# Editing a nanobody against a hemerythrin-like protein

The target is the hemerythrin-like domain-containing protein from Rhizobium giardinii.

Target sequence: MHERKLTLCSTLEDIADSLPERVERLTCLTVASALLPLLHHAHHLEETIIFPAYDALPDATKAAGTTQRLRIEHVEDECFADELTEILFKIGREGEVANAEMFGFMLRGFFEGTRRHIAFESEHIAPIVRAAFAKAPHEI

Starting nanobody, numbered sequentially rather than by an antibody scheme: QVQLQESGGGLVQAGGSLRLSCAASGSISSRNFAGWYRQAPGKQREFVAISRRTRTRYAGSVKGRFTISRDNAKNTVYLQMNSLEPEDTAVYYCNVRKDKVDYWGQGTQVTVSA

This is the structural model for those sequences.
């Protein structure tokens, strides 16, 4: 799921770099259709499997409140993505970019925030959960 | 630095309504995330509703029953809760994200009796 989210971030960055004159309408429609479904699936997997496994670990091996903060970021990212999706659909269907500077800042805020979120999970959550599964693989 | 104060909690019978308020000590912009979370005894804090600019999102379990709204001139966030169910019993927390920091209120108890 992280690779698909990072690929989507790269596409959003390309859109941001193309504003306002070089924006491709089909790309905007494609991303607008894919963004929220991808986030919902990724966040659902993390919140139902990964975060509970992390939270079950002994307190000495984890930072308190870490997954609670990540769950909040998921909610905020989905809210942000809903806003981007509406703008992307409008650009794709109508071809006009109403406020290119503001939209560019929104896109960059989103994909940079998403990259940081993924980096944190890859560095601080995934290794600890993987190590826990390796110790007790027969309990699955 | 933002300080948040919730109010409006209480005891209500199933099917009833409550309106929660969250007053912020500092200015909050429409561009800041503002939301409501809840925590029942022995459970993790869970998302209820969030607002930014003209967007609102809700947890599936409250969609259609709860409405988040904001009055940015009064630095206040609201949660209208209708058709309350016993499963809605929890401490409700207000949250605002400003300057990449999450601020929380102390919480207000909502208890829904059968």
């Amino acid at each position: 799921m992280h690779e698909r989210k990072l690929t989507l971030c790269s596409t959003l960055e390309d859109i941001a770099d193309s504003l306002p004159e070089r924006v491709e309408r089909l790309t905007c429609l494609t991303v607008a259709s894919a963004l929220l479904p991808l986030l919902h699936h990724a966040h659902h997997l993390e919140e139902t499997i990964i975060f509970p496994a992390y939270d079950a670990l002994p307190d000495a091996t984890k930072a308190a409140g870490t997954t609670q903060r990540l769950r909040i970021e998921h909610v905020e990212d989905e809210c942000f993505a809903d806003e981007l999706t509406e703008i992307l659909f409008k650009i794709g269907r109508e071809g006009e970019v109403a406020n290119a500077e503001m939209f560019g800042f929104m896109l960059r805020g989103f994909f940079e925030g998403t990259r940081r979120h993924i980096a944190f999970e890859s560095e601080h959550i995934a290794p600890i959960v993987r190590a826990a599964f390796a110790k007790a693989p027969h309990e699955i | 630095q933002v300080q948040l104060q919730e109010s409006g909690g209480g005891l209500v019978q199933a099917g009833g309504s409550l309106r929660l308020s969250c007053a912020a000590s500092g200015s909050i912009s429409s561009r800041n995330f503002a939301g409501w979370y809840r925590q029942a005894p022995g459970k993790q804090r869970e998302f209820v509703a969030i607002s930014r600019r003209t967007r609102t999102r809700y947890a599936g379990s409250v969609k259609g029953r709860f409405t988040i709204s904001r009055d940015n001139a009064k630095n206040t966030v609201y949660l209208q809760m209708n058709s309350l169910e016993p499963e809605d019993t929890a401490v409700y927390y207000c949250n605002v994200r400003k300057d990449k920091v999450d601020y929380w209120g102390q919480g207000t108890q909502v208890t829904v009796s059968a």

The structures and binding effects described here, however plausible, are computed rather than measured.

## What do tyrosine in place of the binder's Phe33, glutamine in place of Arg53 and methionine in place of Asp102 do?

Prediction: The mutant underperforms in silico, so the starting design remains the template for further edits. The nanobody docks differently. Its position 53 loses a salt bridge to target Glu83, Tyr33 keeps target Cys79 but loses Glu76, and Met102 only grazes Glu76. No single edit can be blamed.

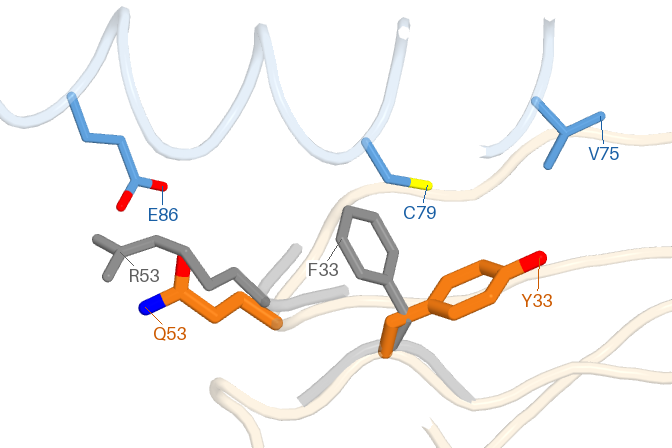
Tyrosine in place of Phe33 and glutamine in place of Arg53, with the old binder overlaid on the new pose: old side chains gray, new ones orange, and target Val75, Cys79 and Glu86 blue. Only one of the repeated predictions is pictured each time, with dashes for its possible hydrogen bonds; some don't hold up in repeat predictions, and the text doesn't count them.

## What about tyrosine in place of Phe33 with lysine in place of Arg55?

Prediction: This pair is predicted to improve binding greatly, and the mutant becomes the template. In CDR1, Tyr33 keeps the ring's contacts with target Glu76 and Cys79 and adds a hydrogen bond to the Glu76 backbone. In CDR2, Lys55 retains the salt bridge to target Glu86 and adds one to Asp82, which binder Arg57 now reaches too. Both the hydroxyl and the better charge pairing may contribute.

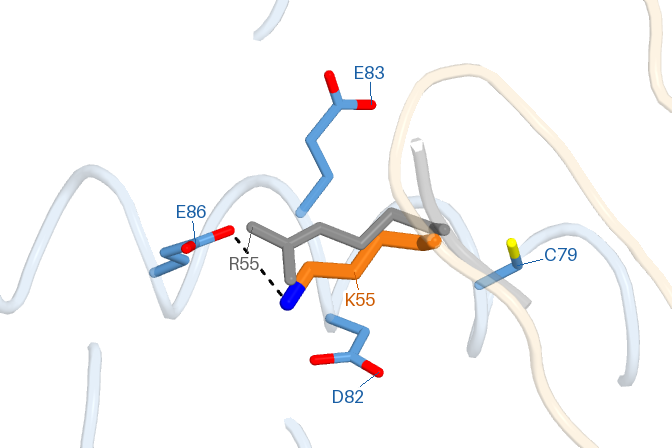
Lysine in place of Arg55, beside target Cys79, Asp82, Glu83 and Glu86.

## How do phenylalanine in place of Tyr33 and threonine in place of Ile50 fare?

Prediction: The mutant is expected to be a much weaker binder and is set aside. Phe33 reaches target Phe80 but cannot make the backbone hydrogen bond. Ile50 in CDR2 rests against target Val75, Glu76 and Cys79, whereas the smaller, polar threonine hardly meets that surface. Binder Lys55 also loses some packing, suggesting a looser interface.

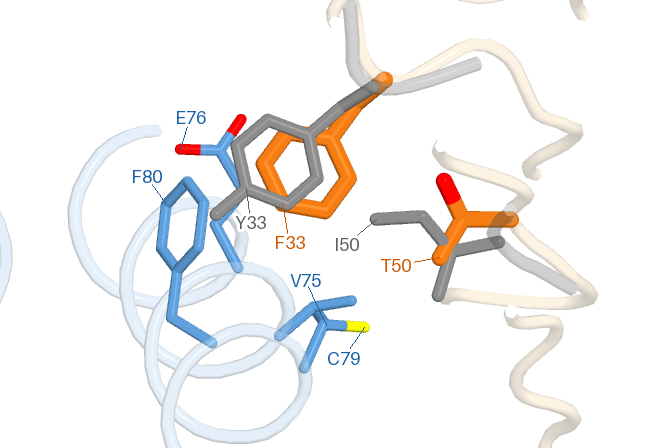
Phenylalanine in place of Tyr33 and threonine in place of Ile50, near target Val75, Glu76, Cys79 and Phe80.

## What follows from tryptophan in place of Tyr33, tyrosine in place of Ile50 and serine in place of Lys55?

Prediction: Predicted affinity decreases sharply, and the template stays. No reliable docking emerges, so any explanation rests on the template's contacts. Larger side chains may crowd target Glu76 and Cys79, while serine cannot replace lysine's salt bridges.

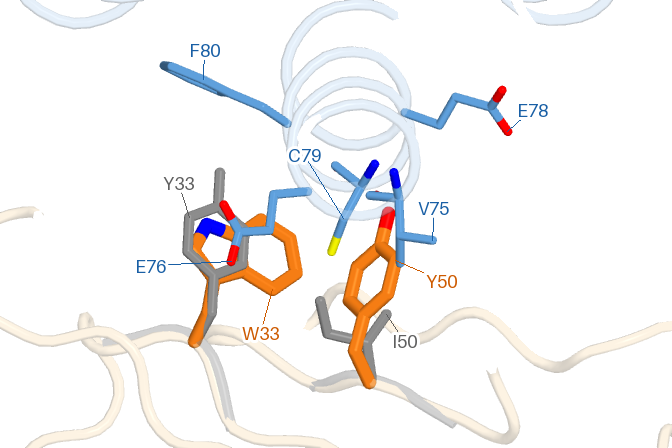
Tryptophan in place of Tyr33 and tyrosine in place of Ile50, overlaid on the template's pose near target Val75, Glu76 and Cys79.

## What does asparagine in place of Asp102 do?

Prediction: The mutant is predicted to bind more tightly and becomes the template. Asp102, in CDR3, holds a negative charge near target Glu76. Asparagine is similar in size but neutral, and only brushes target Ile72 and Glu76, so relief of repulsion is the likely benefit. Binder Gln44 also gains a hydrogen bond to target Asp55.

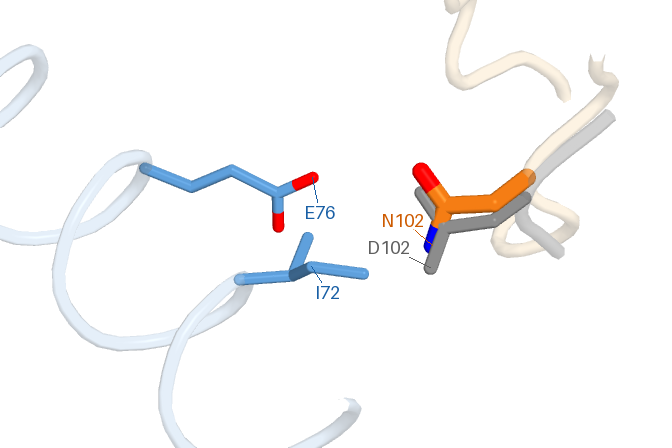
Asparagine in place of Asp102, beside target Ile72 and Glu76.

## What about lysine in place of Arg53, glycine in place of Arg57 and leucine in place of Arg97?

Prediction: This combination is predicted to impair binding severely and is dropped. Its placement is uncertain. In the template, Arg53 pairs with target Glu83, Arg57 with Glu78 and Asp82, and CDR3's Arg97 with Glu76. Lysine preserves a positive charge, but glycine and leucine probably leave acidic partners unmatched.

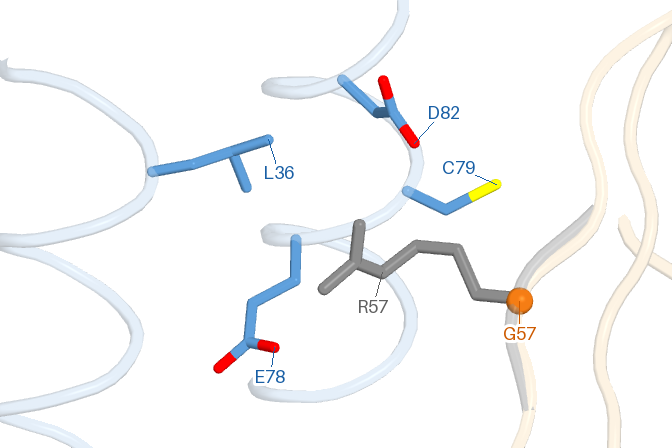
Glycine in place of Arg57, overlaid on the template's pose near target Leu36, Glu78, Cys79 and Asp82.

## How do phenylalanine in place of Arg52, leucine in place of Arg53 and glycine in place of Asp99 fare?

Prediction: The mutant outperforms the template in silico and replaces it. Both arginines give up salt bridges to target Glu83. Instead, Phe52 settles against target Cys79 and Phe80, Leu53 lies against Glu83, and binder Thr54 now hydrogen-bonds to that glutamate through backbone and side chain. These gains apparently outweigh the losses, which include Tyr33's contact with Cys79 and Gln44's hydrogen bond. Position 99 in CDR3 has no lasting target contact before or after, and no edit's share is isolated.

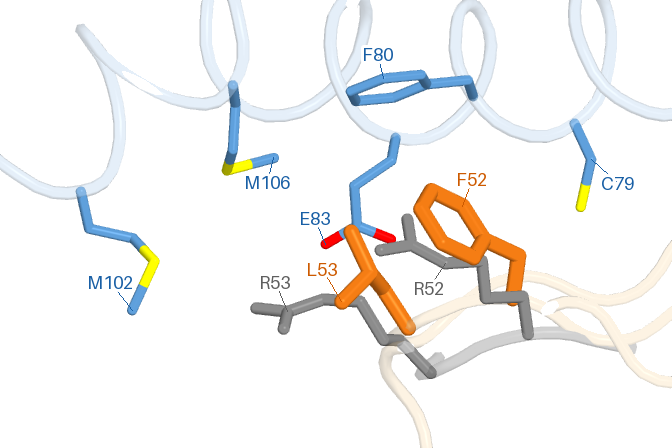
Phenylalanine in place of Arg52 and leucine in place of Arg53, near target Cys79, Phe80 and Glu83.

## What happens with asparagine in place of Ile50?

Prediction: The mutant is predicted to bind far more weakly, so Ile50 stays. There is no dependable model of the complex. Isoleucine covers target Val75, Glu76 and Cys79, and a polar amide probably suits that patch poorly, consistent with the earlier threonine mutant.

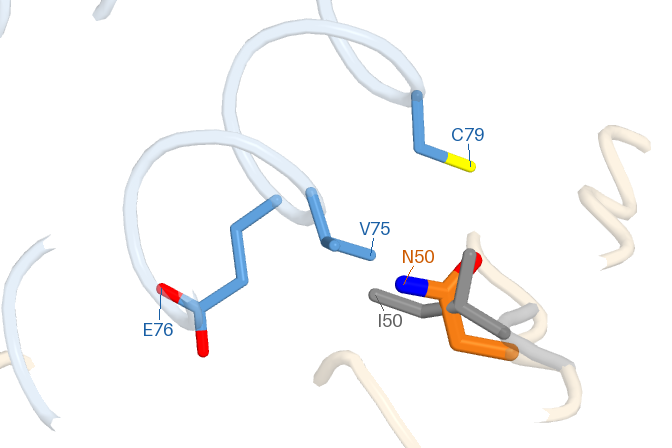
Asparagine in place of Ile50, overlaid on the template's pose near target Val75, Glu76 and Cys79.

## What do arginine in place of Thr56 and alanine in place of Arg57 do?

Prediction: Predicted affinity decreases steeply, leaving the template unchanged. Arg57 normally hydrogen-bonds to target His40 alongside its salt bridges, while Thr56 merely skims target Asp82. The mutant cannot be placed reliably, but an arginine next door appears to be no substitute.

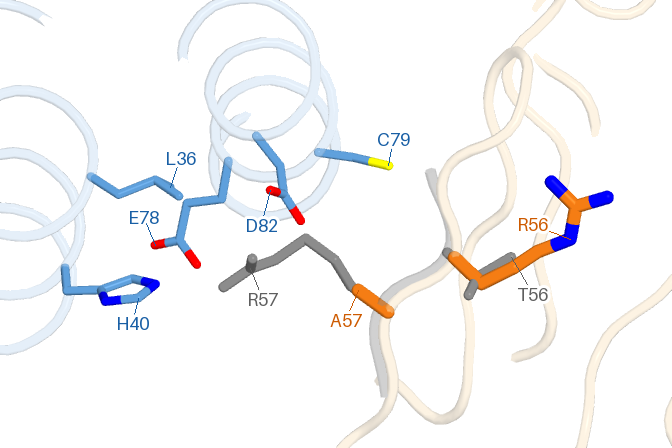
Arginine in place of Thr56 and alanine in place of Arg57, overlaid on the template's pose near target His40, Glu78 and Asp82.

## How does aspartate in place of Leu53 fare?

Prediction: This edit is predicted to impair binding greatly and is not kept. No convincing pose emerges. Leucine lies against target Glu83, so aspartate would probably trade useful packing for repulsion between negative charges.

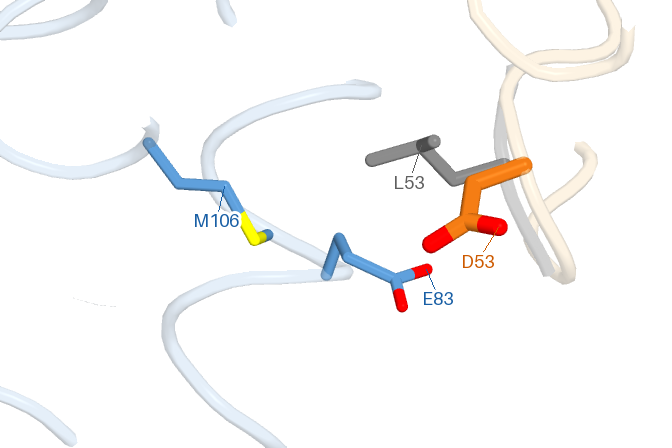
Aspartate in place of Leu53, overlaid on the template's pose near target Glu83 and Met106.

## What about methionine in place of Tyr33, isoleucine in place of Thr54 and asparagine in place of Arg57?

Prediction: The mutant underperforms badly in silico, and the template stands. Its docking is unresolved, but each edit could hurt. Methionine removes the ring against target Glu76, isoleucine lacks the hydroxyl that bonds to Glu83, and asparagine cannot form arginine's salt bridges.

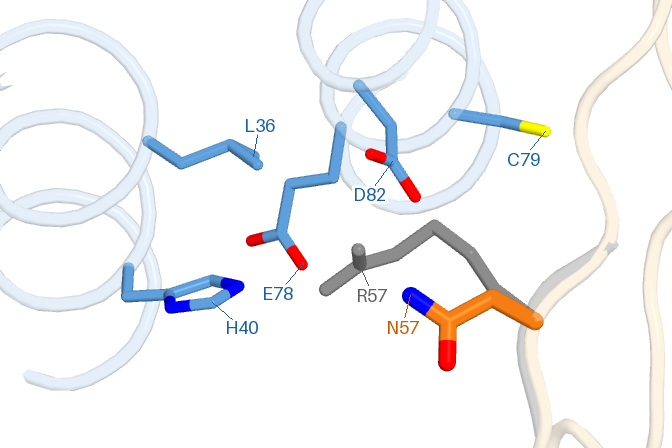
Asparagine in place of Arg57, overlaid on the template's pose near target His40, Glu78 and Asp82.

## What follows from lysine in place of Tyr33 and leucine in place of Phe52?

Prediction: A much weaker binder is expected, so neither edit is carried forward. The binder loses the rings that meet target Glu76, Cys79 and Phe80, and has no trustworthy pose. A positive charge near Glu76 seems insufficient to compensate.

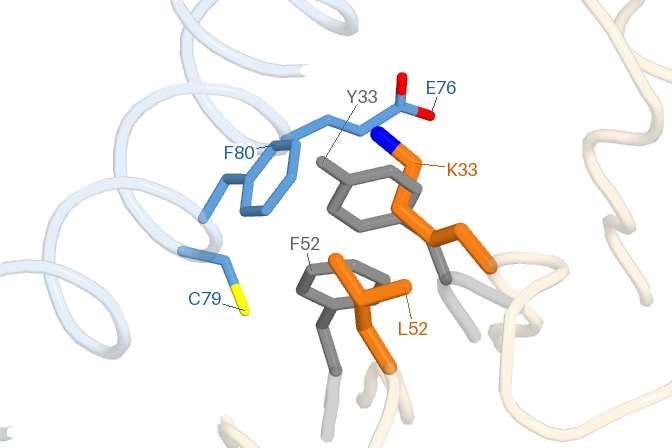
Lysine in place of Tyr33 and leucine in place of Phe52, near target Glu76, Cys79 and Phe80.

## What does serine in place of Arg57 do?

Prediction: Predicted affinity decreases greatly, and Arg57 stays. This edit alone leaves the docking uncertain. Short, neutral serine presumably cannot span target His40, Glu78, Cys79 and Asp82 as arginine does.

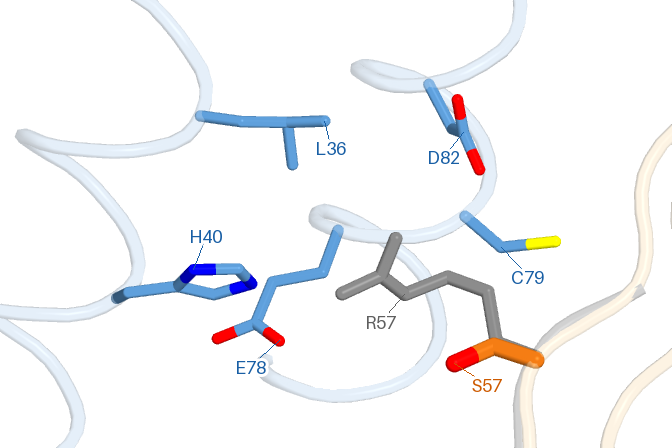
Serine in place of Arg57, overlaid on the template's pose near target His40, Glu78, Cys79 and Asp82.

## How do proline in place of Ser51 and glycine in place of Arg57 fare?

Prediction: The mutant is predicted to bind much more weakly and is discarded. It finds no clear pose. Ser51 has only a glancing contact with target Cys79. Proline might distort CDR2, but losing Arg57's network could explain the result by itself.

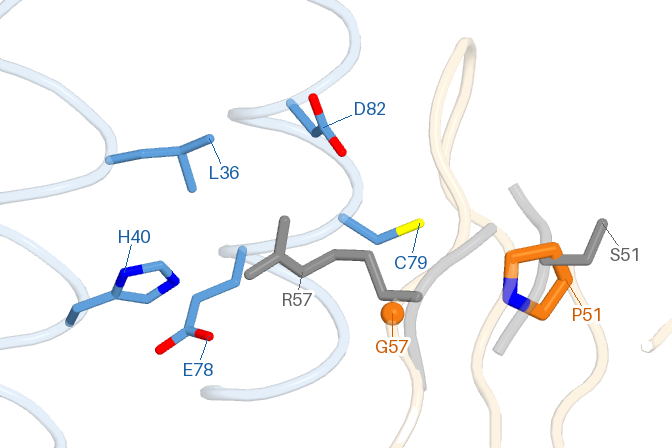
Proline in place of Ser51 and glycine in place of Arg57, overlaid on the template's pose near target Glu78, Cys79 and Asp82.

## What about valine in place of Tyr33, glycine in place of Leu53 and isoleucine in place of Thr56?

Prediction: These edits are predicted to impair binding heavily, so the template holds. With no reliable complex to inspect, a plausible cause is that smaller residues at 33 and 53 surrender contact with target Glu76 and Glu83. Thr56 has little contact to lose.

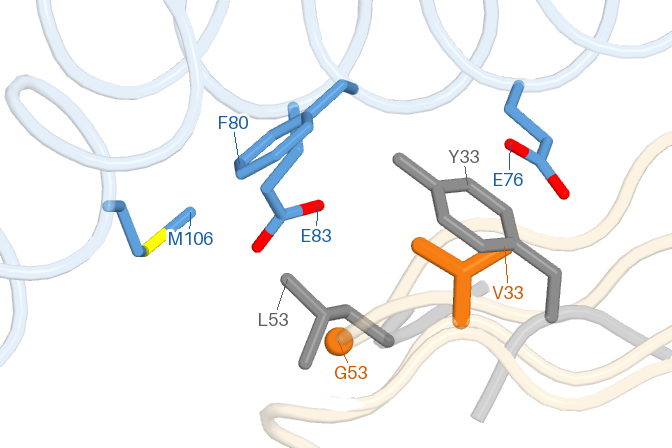
Valine in place of Tyr33 and glycine in place of Leu53, near target Glu76, Phe80, Glu83 and Met106.

## What do arginine in place of Tyr33, tyrosine in place of Phe52 and lysine in place of Arg57 do?

Prediction: The mutant underperforms by a wide margin in silico and is not adopted. Its binding geometry is uncertain. Arginine removes the ring against target Glu76, tyrosine brings a hydroxyl toward Cys79 and Phe80, and lysine keeps the charge but may not reproduce Arg57's hydrogen bonding. Any of these could matter.

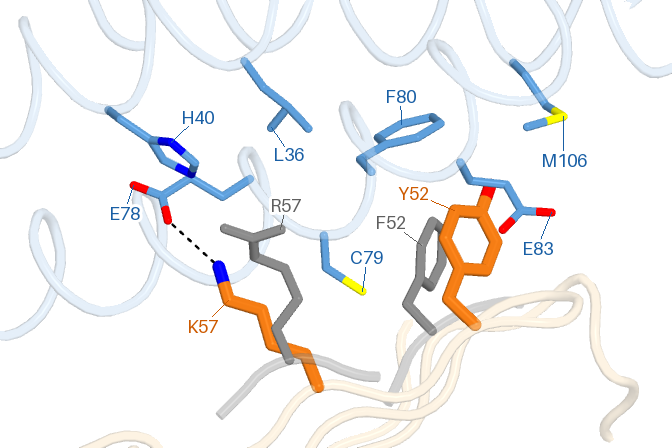
Tyrosine in place of Phe52 and lysine in place of Arg57, near target His40, Glu78, Cys79 and Phe80.

## The resulting design

The best design is expected to be a far stronger binder than the start. It carries tyrosine in place of Phe33, phenylalanine in place of Arg52, leucine in place of Arg53, lysine in place of Arg55, glycine in place of Asp99 and asparagine in place of Asp102.

Final sequence: QVQLQESGGGLVQAGGSLRLSCAASGSISSRNYAGWYRQAPGKQREFVAISFLTKTRYAGSVKGRFTISRDNAKNTVYLQMNSLEPEDTAVYYCNVRKGKVNYWGQGTQVTVSA

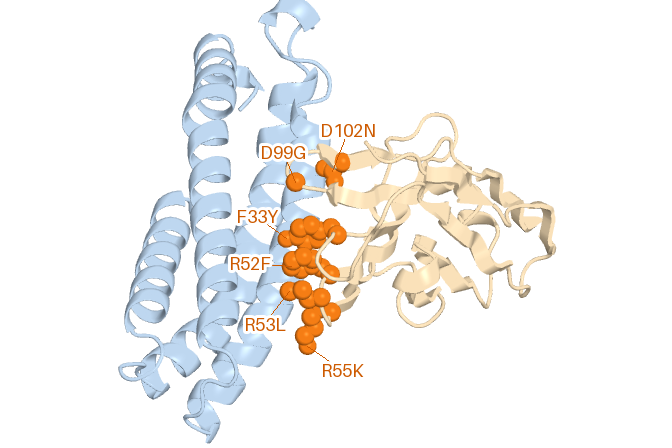
The final complex, target pale blue and binder pale orange, with side chains that differ from the start as orange spheres.

## What this target wants from a binder

The predictions favor hydrophobic packing along an acidic target helix, flanked by positive charges and hydrogen-bond donors. Binder Ile50 and Phe52 cover target Val75, Cys79 and Phe80, while Tyr33 sets a ring against Glu76. The unedited framework residues Tyr37, Phe47 and Trp104 extend the packing over target Ile72 and Val75.

Among the binder's charges, Arg57 has the clearest support, engaging target His40, Glu78 and Asp82. Lys55 pairs with target Glu86, and Arg97 with Glu76, which also accepts a hydrogen bond from neutral Asn102 in the final model. Not every acid needs a salt bridge: target Glu83 is well served by binder Leu53 and Thr54.

The predictions argue against replacing Arg57, making position 50 polar, or putting a negative charge at 53 or 102. Keeping Tyr33 and Phe52 also looks prudent, though they change only alongside other edits.